# An antibody against a Bacteroides DUF4248 protein, swap by swap

Our target is a DUF4248 domain-containing protein from Bacteroides: MKEVNFDWLLQGCHPLSEVAQAYFPCMHNSSAVRSFRKHVKEIVDLYAGLLEVGYTDQITILTPLQIAVLIRHLGLPNQARREMEQ

Our starting binder is an antibody Fv: VH: EVQLVQSGAEVKKPGESLKISCKGSGYDFTTAIIGWVRQMPGKGLEWMGDIFFLGSLTTYSEKFKVQVTISADKSISTAYLQWSSLKASDTAMYYCARYVNSDPDQGGWRMAYWGQGTLVTVSS VL: DIVMTQTPLSLSVTPGQPASISCRSSQSLLHINGKNVLHWYLQKPGQSPQLLIYKASNRASGVPDRFSGSGSGTDFTLKISRVEAEDVGVYYCSQSLSTRWTFGQGTKVEIK

Let's begin with the site. HC and LC mark the antibody's heavy and light chains, each numbered sequentially, and residues with neither label are the target's. Target R72 forms a salt bridge with HC D50, lies against HC I33, and hydrogen-bonds through its backbone to HC W109. HC F52, HC L54 and HC L57 cover the helix from L65 to R72, while the light chain reaches I43, D45 and H73.

Every structure and binding effect we discuss is predicted by computer, not measured. We compare each variant with the baseline, the best design so far.

## 1. HC T31→Y

In CDR-H1, HC T31 only grazes target L10. With tyrosine there, the binder is predicted to perform about like the baseline. The ring meets L10, L76 and M84, but the pose shifts too, perhaps offsetting the added contact. We keep threonine.

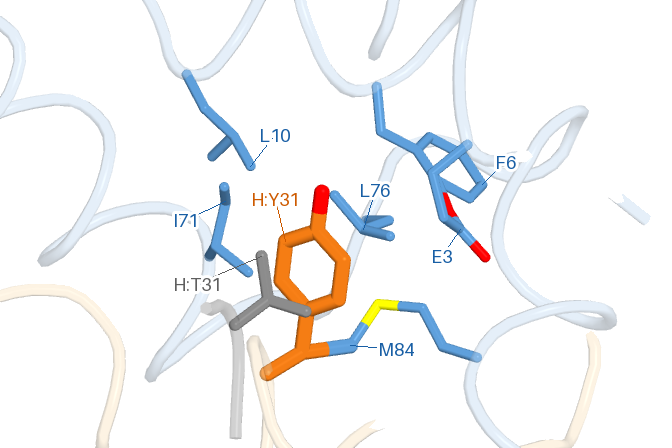
HC T31→Y, with the old side chain gray, the new one orange, and target residues including L10, L76 and M84 blue. In every panel, a dashed line is a polar contact in that particular model; the text follows the consensus of the predictions, so the two can differ.

## 2. HC F52→L

HC F52, in CDR-H2, rests against A68, I71 and R72. The computed verdict on leucine is that it strongly stabilizes binding.

Leucine keeps A68 and R72, and the pose shifts. HC T31 now meets I71, while HC W109 settles against R72 and adds a hydrogen bond to the H73 backbone. The smaller side chain probably lets neighboring loops sit better on the helix. This becomes our baseline.

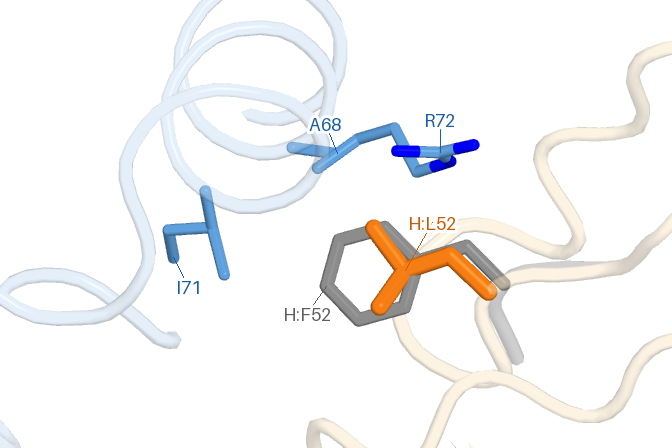
HC F52→L beside target A68, I71 and R72.

## 3. LC S98→N

In this baseline, LC S98 of CDR-L3 just brushes D45. With asparagine, modelled target engagement is reduced. Its contact with D45 is equally faint, and neighboring LC T99 trades packing against D45 for R72. The larger residue may unsettle the loop, and serine stays.

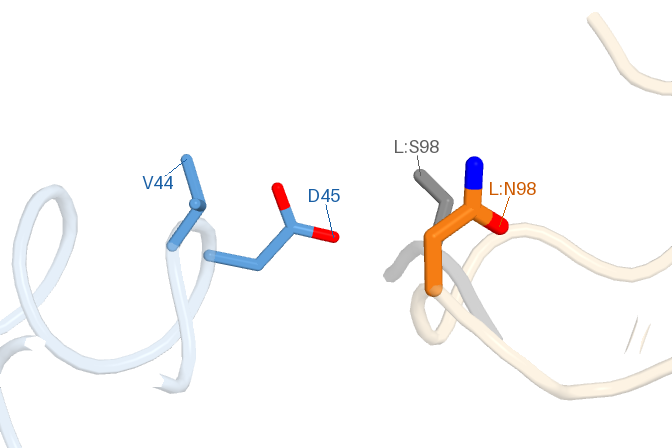
LC S98→N near target V44 and D45.

## 4. HC I33→W

HC I33, in CDR-H1, leans on R72. With tryptophan, the binder is expected to bind far less tightly. No reliable pose emerges, so we have no new contacts to inspect. A plausible reading is that the bulky indole cannot fit beside R72. We keep isoleucine.

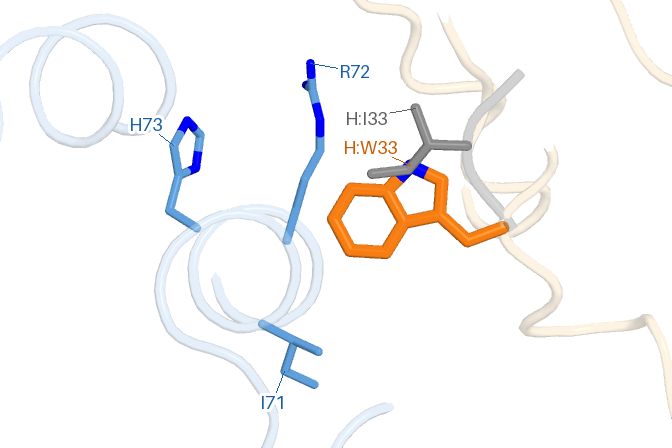
HC I33→W with target I71, R72 and H73.

## 5. HC L57→I

HC L57, in CDR-H2, now touches V69 and R72. When we swap it for isoleucine, a great deal of predicted affinity is lost.

The side chain meets L65 and A68 instead, and the pose moves. HC W109 loses its packing with R72, and LC I32 leaves E42. These isomers are the same size, so branching nearer the backbone is the likely trouble. Leucine stays.

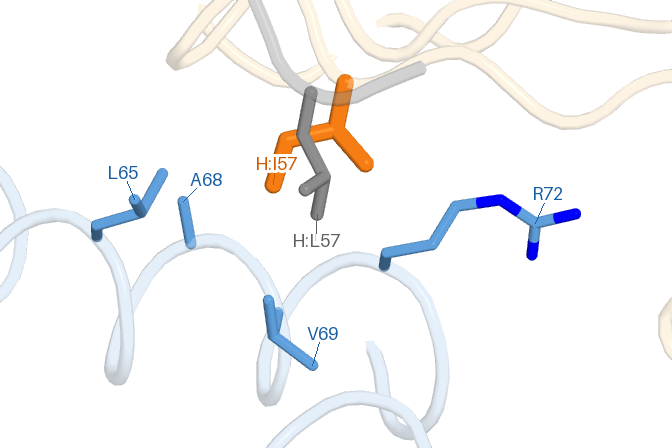
HC L57→I alongside target L65, A68, V69 and R72.

## 6. LC S98→Y

We return to LC S98 and its light touch on D45. With tyrosine, the binder is predicted to underperform the baseline. The ring does reach I43 and D45, but LC T99 again trades D45 packing for R72, HC T31 leaves I71, and HC W109 loses its bond to H73. Both larger residues seem to displace their neighbor, so we keep serine.

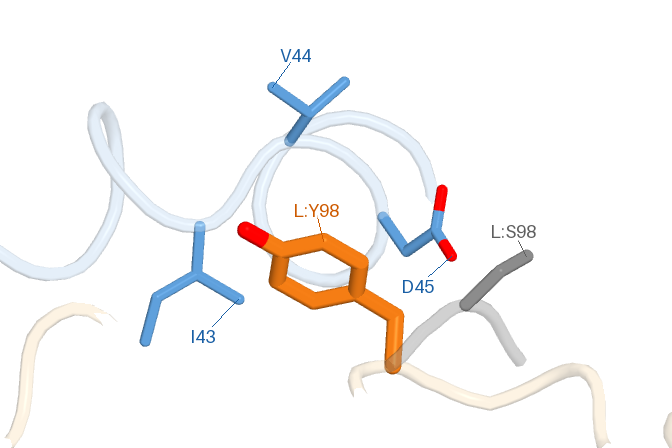
LC S98→Y with target I43, V44 and D45.

## 7. HC D103→F

In CDR-H3, HC D103 skims Q79. The verdict on phenylalanine is roughly neutral for predicted binding. The ring lies against N78, and HC L54 picks up L10. This edge of the site may be too exposed for extra packing to matter much. The baseline stands.

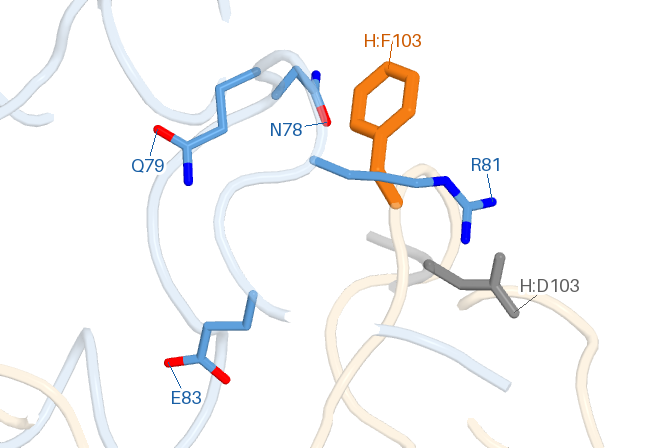
HC D103→F near target N78, Q79, R81 and E83.

## 8. LC H31→I

LC H31, in CDR-L1, makes only glancing contact with I43. Isoleucine there reduces computed engagement with the target.

The new residue finds no lasting partner, and changes appear in the other chain. HC P104 gains P77, but HC Q106 leaves L74 and HC W109 loses its H73 bond. The histidine may help position CDR-H3, and we retain it.

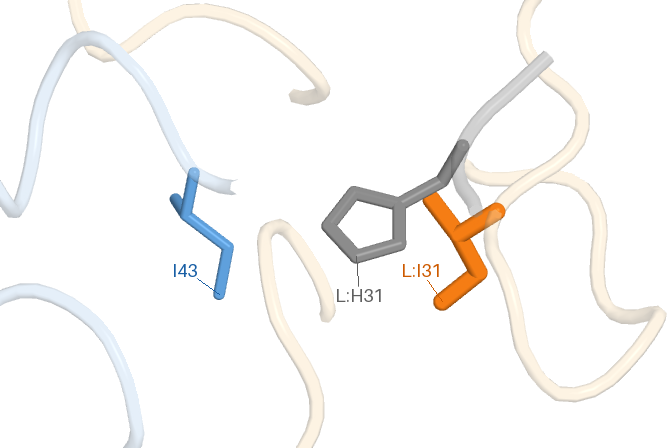
LC H31→I with target I43.

## 9. HC L54→R

HC L54, in CDR-H2, sits against the small, nonpolar A68. With arginine, we expect much weaker binding.

Arginine hydrogen-bonds to the backbones of L9, L10 and P64, and other contacts form nearby, yet HC T31 loses I71 and HC W109 its H73 bond. Those new bonds may not repay the cost of partly burying a charge and rearranging the interface. Leucine stays.

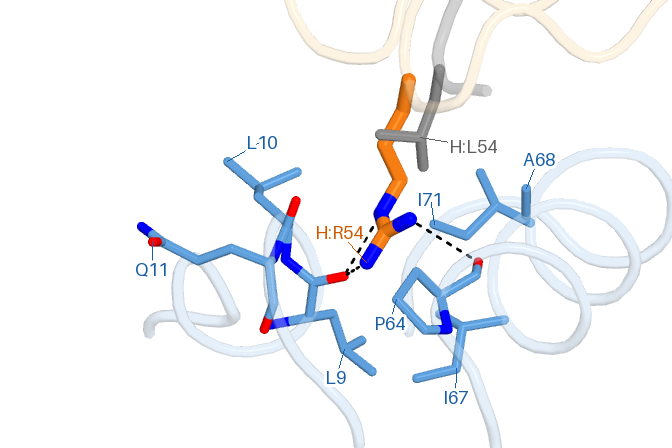
HC L54→R among target L9, L10, P64 and A68.

## 10. LC I32→H

LC I32, in CDR-L1, lies across E42 and I43. As a result of the swap to histidine, predicted affinity is lost. Histidine touches the same residues, so the contacts don't explain this. Perhaps its polar ring suits I43 less well. We keep isoleucine.

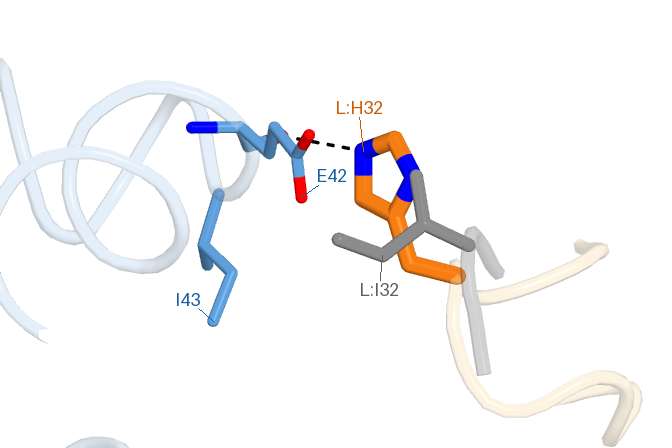
LC I32→H beside target E42 and I43.

## 11. HC P104→L

HC P104, in CDR-H3, has no consistent target partner. With leucine, the modelled binder performs much like the baseline. Leucine merely grazes Q79, R82 and E83, polar residues that probably offer little to a greasy side chain. The baseline is unchanged.

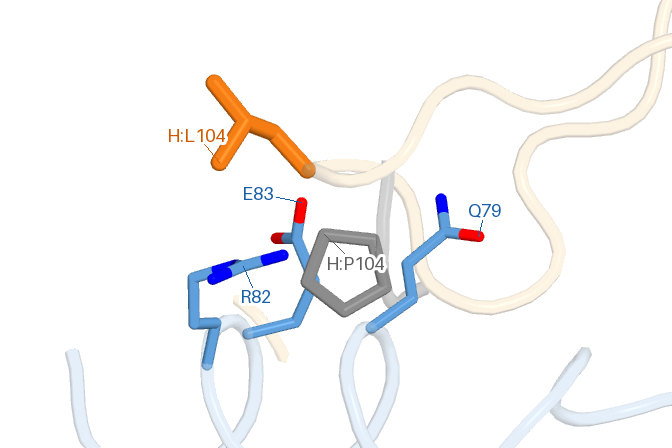
HC P104→L near target Q79, R82 and E83, with the old binder overlaid on the new pose.

## 12. LC H31→V

Back at LC H31, on the fringe of I43, we try valine. The computed verdict is destabilizing for binding.

Valine makes no stable contact. Despite gains elsewhere, including a backbone bond between HC G107 and H73, HC Q106 again leaves L74 and HC W109 loses its H73 bond. That echoes isoleucine and suggests a supporting role for histidine, which stays.

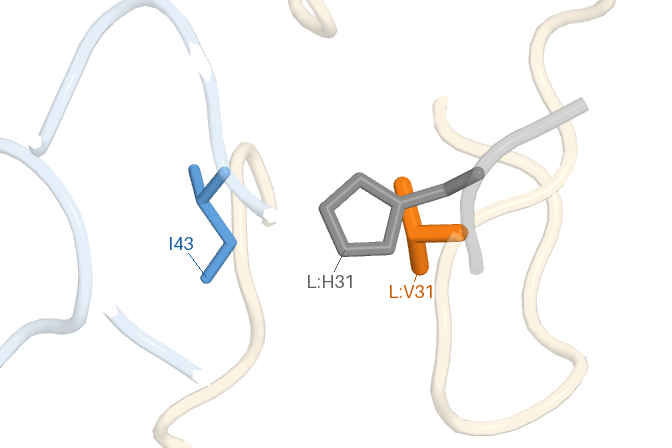
LC H31→V with target I43.

## 13. HC W109→V

HC W109, in CDR-H3, hydrogen-bonds to the backbones of R72 and H73 and rests against R72 and G75. With valine, predicted engagement falls sharply. We get no trustworthy pose, presumably because valine offers neither the indole's broad surface nor its hydrogen-bond donor. We keep tryptophan.

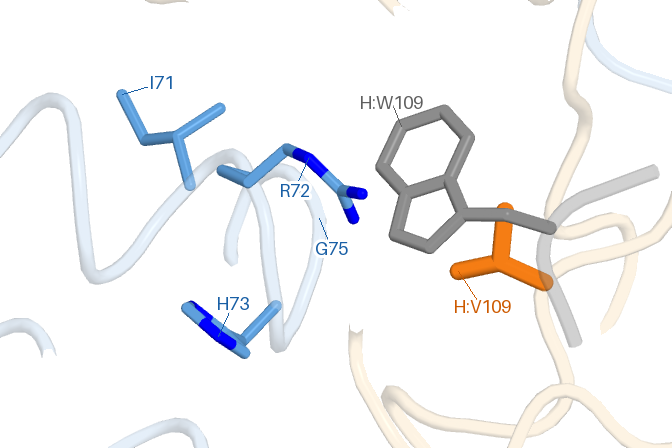
HC W109→V with target I71, R72, H73 and G75.

## 14. HC P104→H

Here is HC P104 again, still without a steady partner. With histidine, the binder is expected to bind more tightly.

Histidine lies against N78 and hydrogen-bonds to it. Since leucine made little difference, simply removing proline seems insufficient, and the polar contact is the likelier explanation. We carry this swap forward alongside HC F52→L.

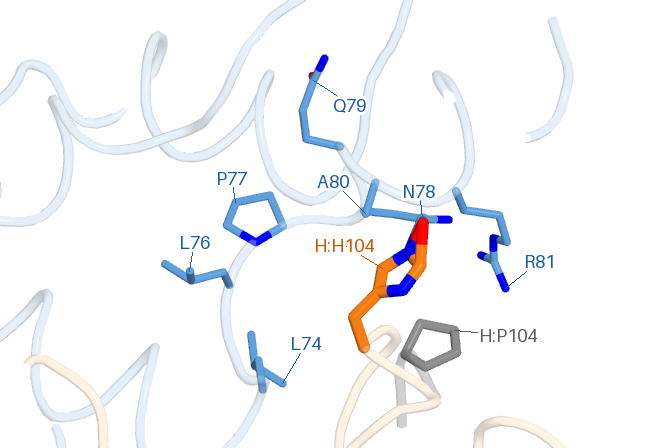
HC P104→H near target P77, N78, Q79 and A80.

## 15. LC R100→I

LC R100, in CDR-L3, only just reaches D45. Swapping it for isoleucine costs predicted affinity.

Isoleucine has no persistent target contact. LC S98 loses the hydrogen bond it makes to D45 in this baseline, LC L97 leaves V44, and HC H104 loses its packing with N78. Arginine's positive charge may help hold the loop near the acidic D45, and we retain it.

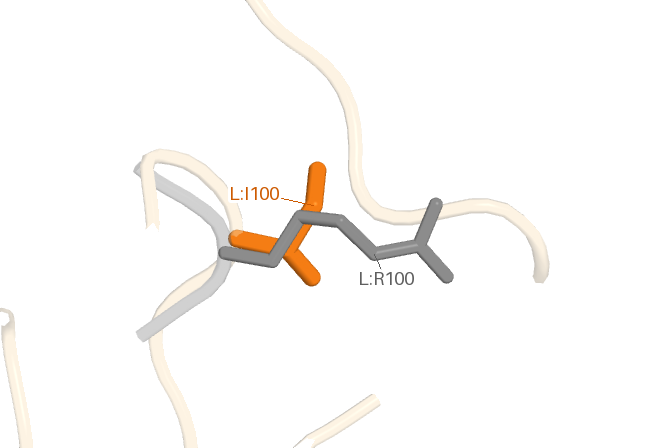
LC R100→I, with no target residue close enough to draw.

## 16. HC G55→E

HC G55, in CDR-H2, scarcely meets L65. With glutamate, the binder is predicted to outperform the baseline.

The new side chain lies along P64, L65 and A68, while HC T31 gains L10 and HC L57 gains A68. These partners are nonpolar, so the benefit probably comes from filling space more than from charge. We keep this swap.

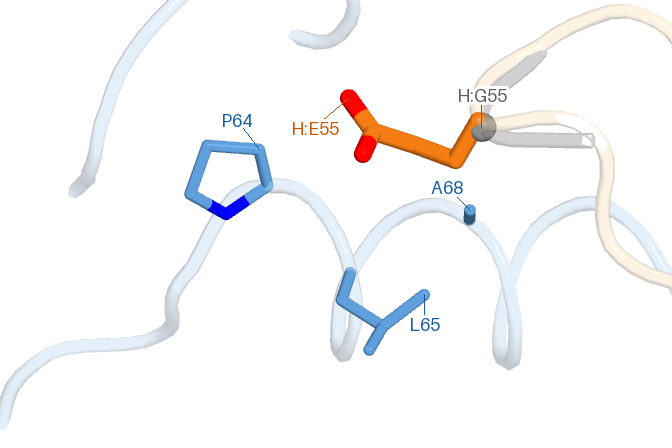
HC G55→E beside target P64, L65 and A68.

## What this target wants

The best design in our series carries HC F52→L/G55→E/P104→H, and its predicted binding is far better than the starting design's.

Here is its sequence: VH: EVQLVQSGAEVKKPGESLKISCKGSGYDFTTAIIGWVRQMPGKGLEWMGDILFLESLTTYSEKFKVQVTISADKSISTAYLQWSSLKASDTAMYYCARYVNSDHDQGGWRMAYWGQGTLVTVSS VL: DIVMTQTPLSLSVTPGQPASISCRSSQSLLHINGKNVLHWYLQKPGQSPQLLIYKASNRASGVPDRFSGSGSGTDFTLKISRVEAEDVGVYYCSQSLSTRWTFGQGTKVEIK

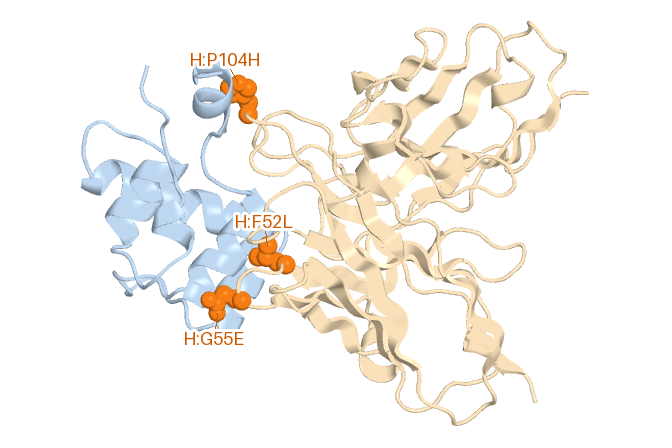
The whole final complex, with the target pale blue, the binder pale orange, and side chains that differ from the start as orange spheres.

So what do the predictions favor? Above all, they favor a close fit around R72. In the confidently modelled final interface, acidic HC D50 supplies the salt bridge, though we never vary it. HC I33 adds compact nonpolar packing, and HC W109 brings a large ring that bonds to the target backbone. Along the helix, the preference is for leucine at HC 52, HC 54 and HC 57, with HC E55 extending the contact to P64 and L65.

At HC 104, histidine is favored over proline or leucine. Its N78 bond is not among the final model's clear contacts, so treat that explanation as tentative. On the light chain, the predictions favor nonpolar LC I32 against I43, and small, polar LC S98 and LC T99 bonding to D45.

They argue against bulk at HC 33 or LC 98, isoleucine at HC 57, arginine at HC 54, and shrinking HC W109. They also discourage nonpolar replacements for LC H31 and LC R100, which hardly touch the target but appear to support the residues that do.